The target is a RidA/YER057c/UK114 superfamily protein from unclassified Deltaproteobacteria.

Target sequence: MKLQILETQGVTKPQGLYNHAISVSAGRMLYIAGQVAIDENNQLIGSGDFNAQMDQVFKNLGNILANADAGFDSVVKFTTYLTRSQDLSAFYEKRAEIFADIYRDGRYPINTLVVIDQLAREEWLIEIEAVAALP

Starting nanobody, numbered sequentially along the chain: QVQLQESGGGLVQAGGSLRLSCAASGSISDFDLMGWYRQAPGKQRELLASILSDGKKSYADSVKDRFTISRDNAKNTVYLQINSLKPEDTAVYYCNSFRLYTEDDYAIYWGQGTQVTVSS

The predicted pose of the binder on its target:
């Protein structure tokens, strides 16, 4: 498996926890369905608590990756859905904390972030889907 | 560089009220979001209230009937009115501000905090 961050011209320079493009040559691609703050017992974790919901979402993503004998270093793209603009500051702060622990060499997945009206359940504050590249 | 300074904390008896202030060194109309948080010793920092640039307010369920966020753009100050205080409200209270320039470029500023202590 070969993964390269593509250097780009004619676009803005990435400054955050973000890259414009990743080129990958992989044996398999793992497409991970959007994860919400529901635990293995179908219980909502962190009702009304954005930080707790984000923690559970990353826990779910990590568990799915581990079941494929992979980790977050295999992720090439996140797509993130928030439901409240007031959670933007908390999202960026917590992502920085999580990514500092996971992506110590600064090689971040590409990302799309949107704030939408509502997820499939009103109590869900965040959903993250991911794509990973495997050998 | 924006600096935020909280004030208005102190010692108060249960059932009392305080008005916390967060004064910014620059215009608060430039931020997309400002918020109030608290952190008790050994606990994670908890979001209490936020106010968007358009004035839309949001509150944590634990405080929505007792706390009120407001702002005064002319004074570059955000307020948190905290009523019917309980001993479990004892914490350091922080304000922050958030501005998004692009999806990958943002700024978050935190104040130094103001201590609120509620005695029984």

The structures and binding effects described here are computed predictions, and none has been measured.

Is the L52G+L100V design worse at binding the target than the starting nanobody?

Prediction: Yes, much worse. The binder's Leu52 (CDR2) rests against the target's Ser85, and Leu100 (CDR3) against the target's Tyr92. With both shortened, no reliable complex emerges. Lost nonpolar surface is a plausible cause, though either substitution could be responsible.

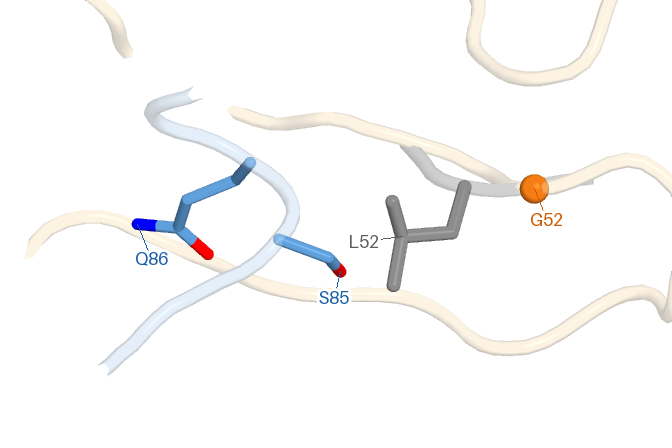
L52G beside target Ser85 and Gln86, with the old side chain in gray, the new residue in orange and the target in blue. Only one of the repeated predictions is pictured each time, with dashes for its possible hydrogen bonds; some don't hold up in repeat predictions, and the text doesn't count them.

In what direction, if any, would F98H+I108Q move binding to the target?

Prediction: Sharply downward. In CDR3, Phe98 lies against the target's Leu88, Ser89 and Tyr92, while Ile108 meets Ser89. Both replacements are more polar, which may suit this helical face poorly, and the design finds no convincing placement.

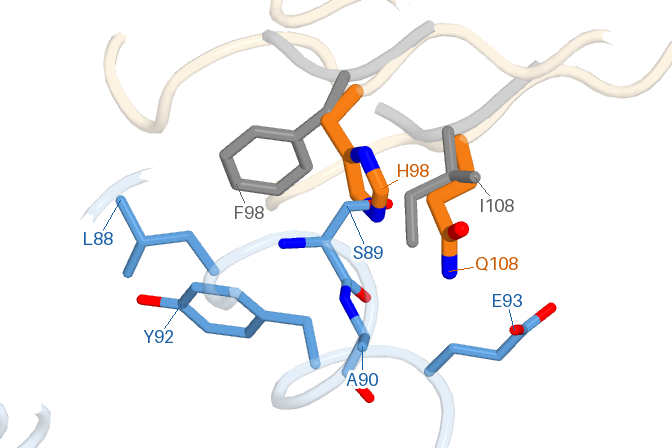
F98H+I108Q laid onto the earlier design's pose, near target Leu88, Ser89 and Tyr92.

After F98H+L100Y+Y106M, does the binder bind the target more or less avidly?

Prediction: Far less avidly, it seems. The binder's Phe98, Leu100 and Tyr106 all touch the target's Tyr92, so these substitutions rebuild that ring's surroundings at once. The binding geometry becomes uncertain. His98 again accompanies a large loss, but it has not been tried alone.

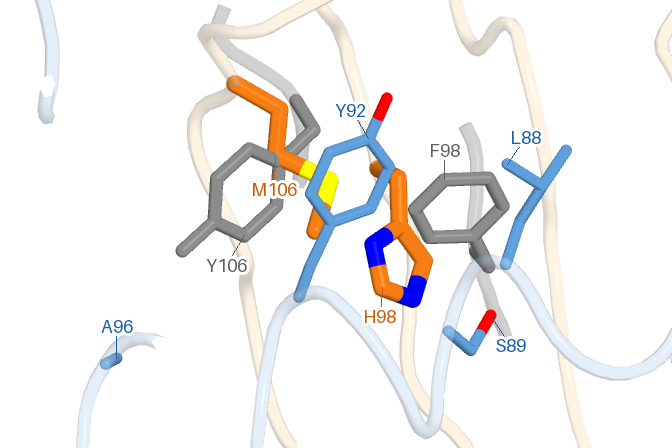
F98H and Y106M near target Leu88, Ser89 and Tyr92.

Does L52F+D104T help or hurt?

Prediction: Neither, so the starting nanobody remains the running best. Phe52 keeps the contact with target Ser85 and also reaches Gln86. In CDR3, Thr104 still leans on target Tyr18 but lacks the backbone hydrogen bond that Asp104 makes with Gly16. The binder's Glu103 also stops packing against target Leu113. Gains and losses may cancel, or each may matter little.

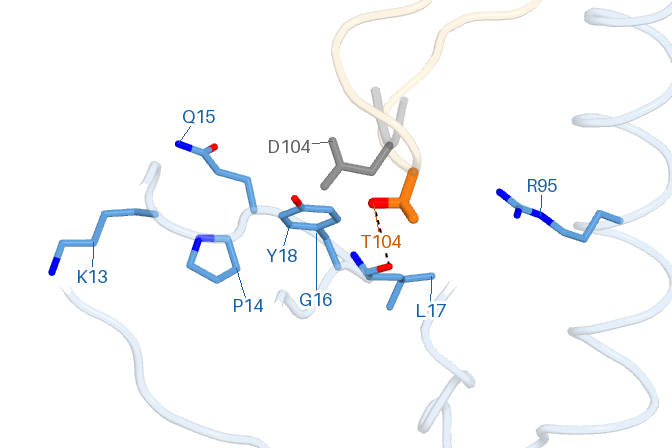
D104T beside target Gly16, Tyr18 and Arg95.

How does L33F+L52M+I108L affect this binder compared with the running best?

Prediction: It probably underperforms by a wide margin. The original Leu33 (CDR1), Leu52 and Ile108 touch the target's Gln86, Ser85 and Ser89, respectively. Every replacement is hydrophobic, yet no dependable pose results, suggesting that shape matters as well as nonpolar character.

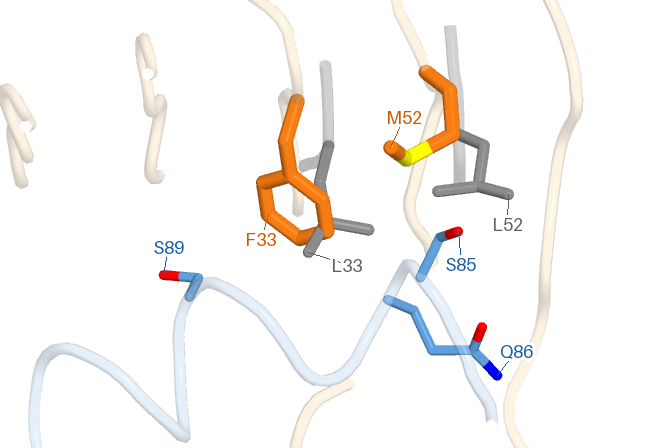
L33F+L52M near target Ser85, Gln86 and Ser89.

Is the F98L+I108M design worse at binding the target than the running best?

Prediction: No, it is better, and it becomes the running best. Leu98 gives up the target's Ser89 but keeps Leu88 and Tyr92. Met108, longer and more flexible than isoleucine, extends from Ser89 to Tyr92 and Glu93, so the pair may share the helix surface more effectively.

Elsewhere, the binder's framework Leu47 now meets target Gln86, Asp104 hydrogen-bonds to target Asn111, and Asp105 to the backbone of target Gln15.

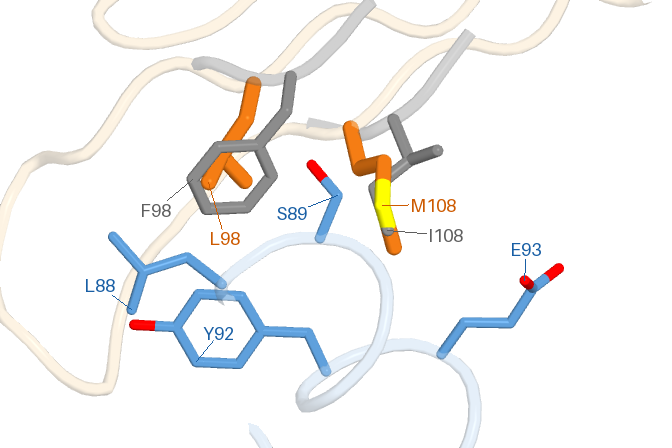
F98L+I108M against target Leu88, Ser89, Tyr92 and Glu93.

In what direction, if any, would S50T+L100I+D104R move binding to the target?

Prediction: Downward. In CDR2, Thr50 presses on target Gln86, which Ser50 only grazes, and Ile100 preserves the contact with Tyr92. Arg104 still touches target Tyr18 but forfeits Asp104's salt bridge with Arg95 and hydrogen bond to Asn111. The neighboring Asp105 also loses its bond to the target's Gly16 backbone. Putting a positive charge near Arg95 is the likeliest culprit, though it is not tested separately.

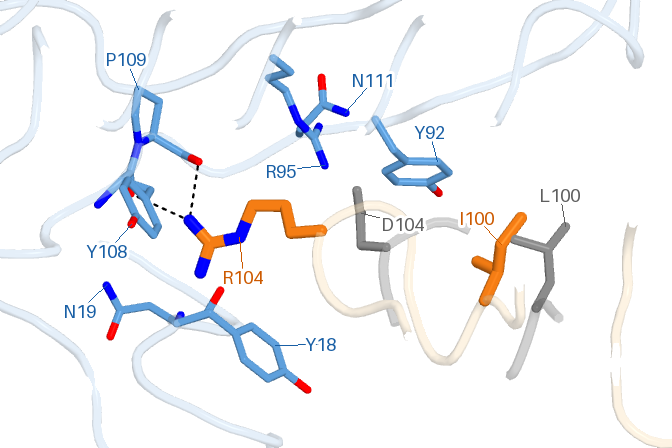
D104R and L100I near target Tyr18, Tyr92, Arg95 and Asn111.

After S50K+D105T, does the binder bind the target more or less avidly?

Prediction: Much less avidly, it seems. In the running best, Asp105 nestles against a target loop, hydrogen-bonding to Tyr18 and to the backbone of Gln15 and Gly16. Branched threonine may fit there poorly, or a long, charged Lys50 may crowd target Gln86. With no trustworthy pose, these explanations cannot be separated.

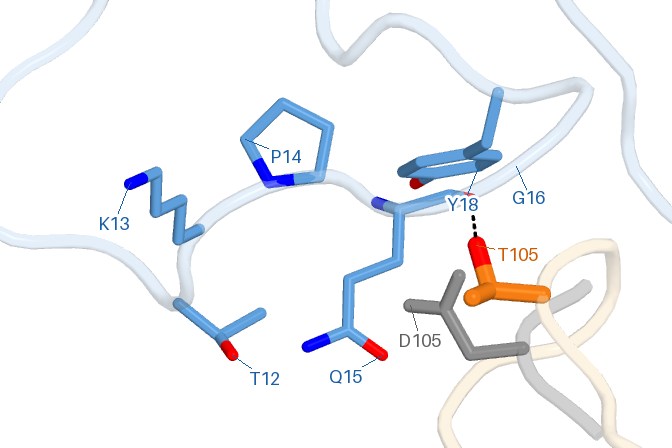
D105T beside target Gln15, Gly16 and Tyr18.

Does D104E+D105N+A107E help or hurt?

Prediction: It helps, and all three substitutions join the running best. Glu104 retains the negative charge, the salt bridge with target Arg95, the hydrogen bond to Asn111 and the packing on Tyr18. Asn105 keeps only the bond to the target's Gln15 backbone, and CDR3 position 107 has no lasting contact before or after. The binder's framework Gln44 gains a hydrogen bond to target Lys94, but the contacts do not clearly explain the improvement.

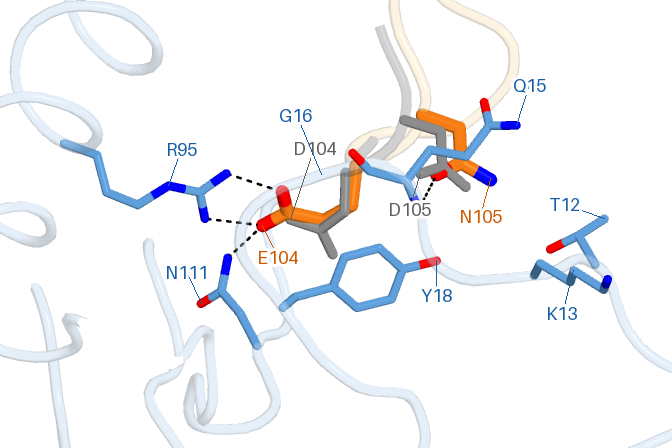
D104E+D105N near target Gln15, Tyr18, Arg95 and Asn111.

How does F31L+K57T affect this binder compared with the running best?

Prediction: It probably underperforms. Neither Phe31 (CDR1) nor Lys57 (CDR2) touches the target consistently. Leu31 also stays clear, and Thr57 merely brushes target Gln86. The contacts leave the decline unexplained.

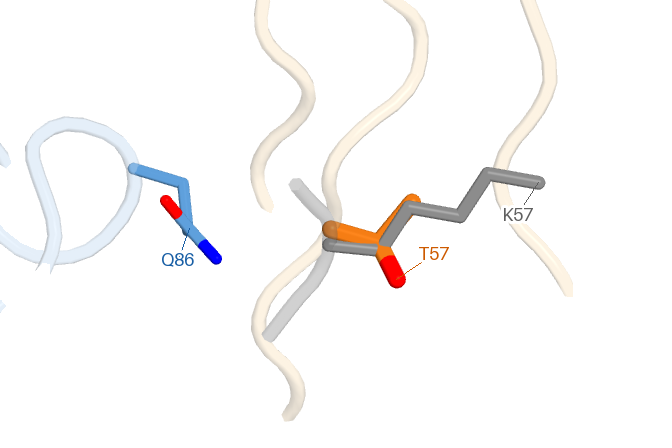
K57T near target Gln86, with the old binder laid onto the new pose.

Is the L98G+Y106V design worse at binding the target than the running best?

Prediction: Yes, far worse. The binder's Leu98 covers target Leu88 and Tyr92, and Tyr106 also lies against Tyr92. Glycine removes one side chain and valine shrinks the other, presumably leaving that hydrophobic patch poorly covered. The design has no well-defined position on the target.

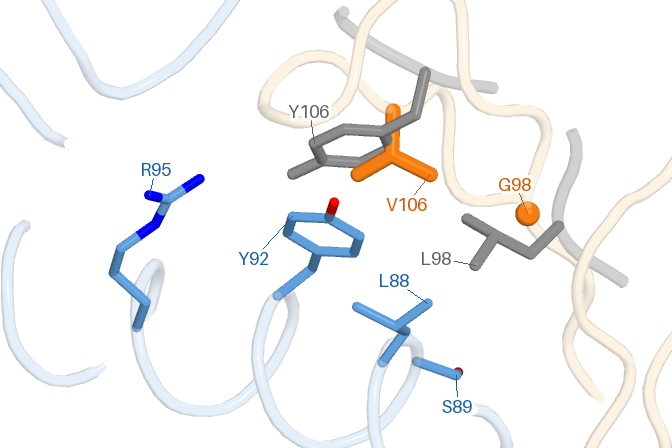
L98G+Y106V near target Leu88 and Tyr92.

In what direction, if any, would L98F+E103A+N105G move binding to the target?

Prediction: Steeply downward. Phe98 regains target Ser89, but the binder's Asn96 loses its hydrogen bond to that serine and Met108 loses contact with Tyr92. Ala103 keeps the backbone hydrogen bond to target Tyr92 while giving up Glu103's packing on Leu113. Gly105 only skims target Gln15, without Asn105's hydrogen bond.

Phenylalanine is accommodated in the starting nanobody, so it may crowd Met108 in particular, or the trimmed side chains at 103 and 105 may account for the loss.

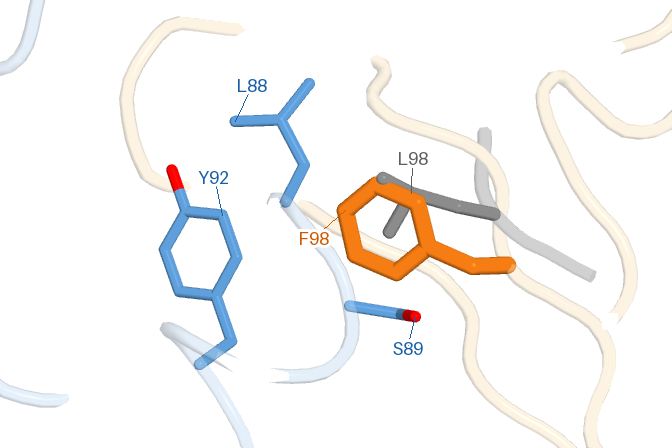
L98F against target Leu88, Ser89 and Tyr92.

After L33Y+L100R, does the binder bind the target more or less avidly?

Prediction: Far less avidly, it seems, and no credible pose is found. A bulky ring replaces the leucine touching target Gln86, and a charged side chain replaces the leucine on target Tyr92. Both designs with an aromatic residue at binder position 33 fare badly, hinting at limited room, although each carries other substitutions.

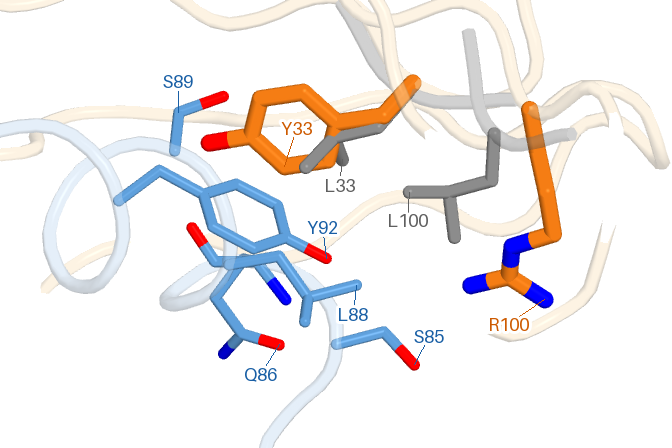
L33Y+L100R laid onto the earlier design's pose, near target Gln86 and Tyr92.

Does M34L+R99K help or hurt?

Prediction: It helps, and this design becomes the running best. Neither position 34 (CDR1) nor position 99 (CDR3) makes a persistent target contact, before or after. These conservative substitutions might adjust how the neighboring Leu33, Leu98 and Leu100 are presented, but the contacts themselves offer no explanation.

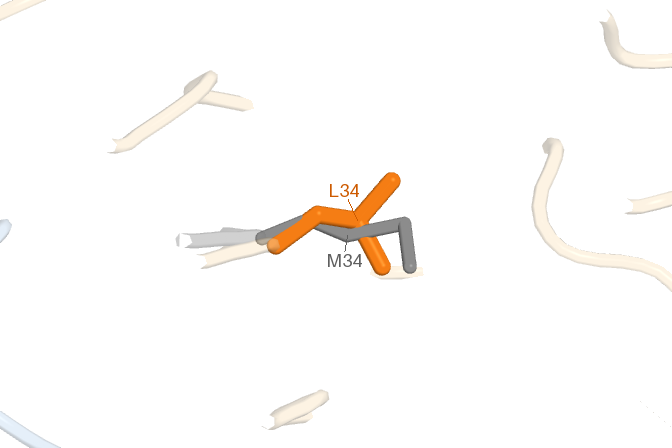
M34L, with no target residue close enough to be drawn.

How does N105M+Y106E affect this binder compared with the running best?

Prediction: It probably underperforms badly, with no reliable complex. Asn105 by now only grazes target Lys13 and Gln15, while Tyr106 still packs against Tyr92. Trading that aromatic ring for a carboxylate seems the more damaging substitution, though Met105 may contribute.

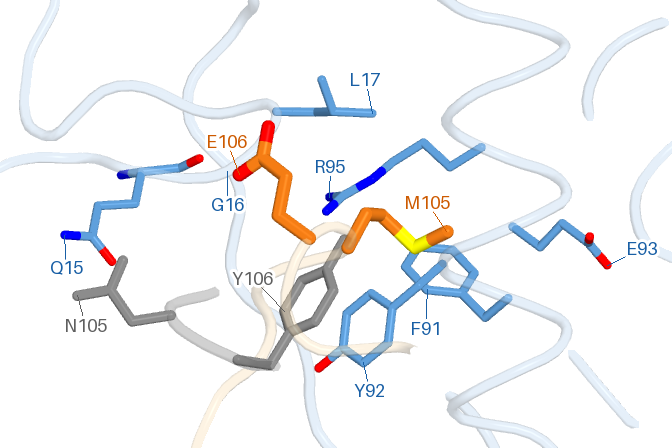
N105M+Y106E laid onto the earlier design's pose, near target Gln15, Tyr92 and Arg95.

The best design overall carries M34L+F98L+R99K+D104E+D105N+A107E+I108M. It is predicted to bind far better than the starting nanobody, with moderate confidence in the modelled interface.

Final sequence: QVQLQESGGGLVQAGGSLRLSCAASGSISDFDLLGWYRQAPGKQRELLASILSDGKKSYADSVKDRFTISRDNAKNTVYLQINSLKPEDTAVYYCNSLKLYTEENYEMYWGQGTQVTVSS

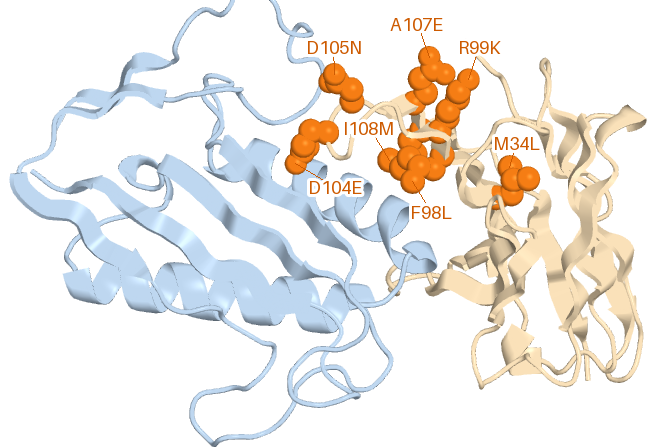
The final complex, with the target in pale blue, the binder in pale orange and the side chains that differ from the start as orange spheres.

The predictions favor a binder that surrounds the target's Tyr92 and the nearby Leu88 and Ser89 with well-fitted, largely nonpolar side chains: leucine at 98 and 100, tyrosine at 106 and flexible methionine at 108. Beside this patch they favor an acidic residue at binder position 104 to pair with target Arg95 and Asn111, and the similarly shaped asparagine or aspartate at 105. The binder's Glu103 reaches target Leu113 and bonds to Tyr92 through its backbone, while Asn96 bonds to Ser89.

At the rim, the binder's Leu33, Leu47 and Leu52 cover target Ser85 and Gln86. Its framework also takes part, with Gln44 hydrogen-bonding to target Asp55 and Lys94, Arg45 forming a salt bridge with Glu93, and Trp110 resting on that same glutamate.

The predictions argue against shrinking the side chains around target Tyr92 or making them polar or charged, against a positive charge at binder position 104, and against aromatic bulk at 33. Because every design combines substitutions, these preferences are inferences from patterns, and even positions with no target contact can shift predicted binding in either direction.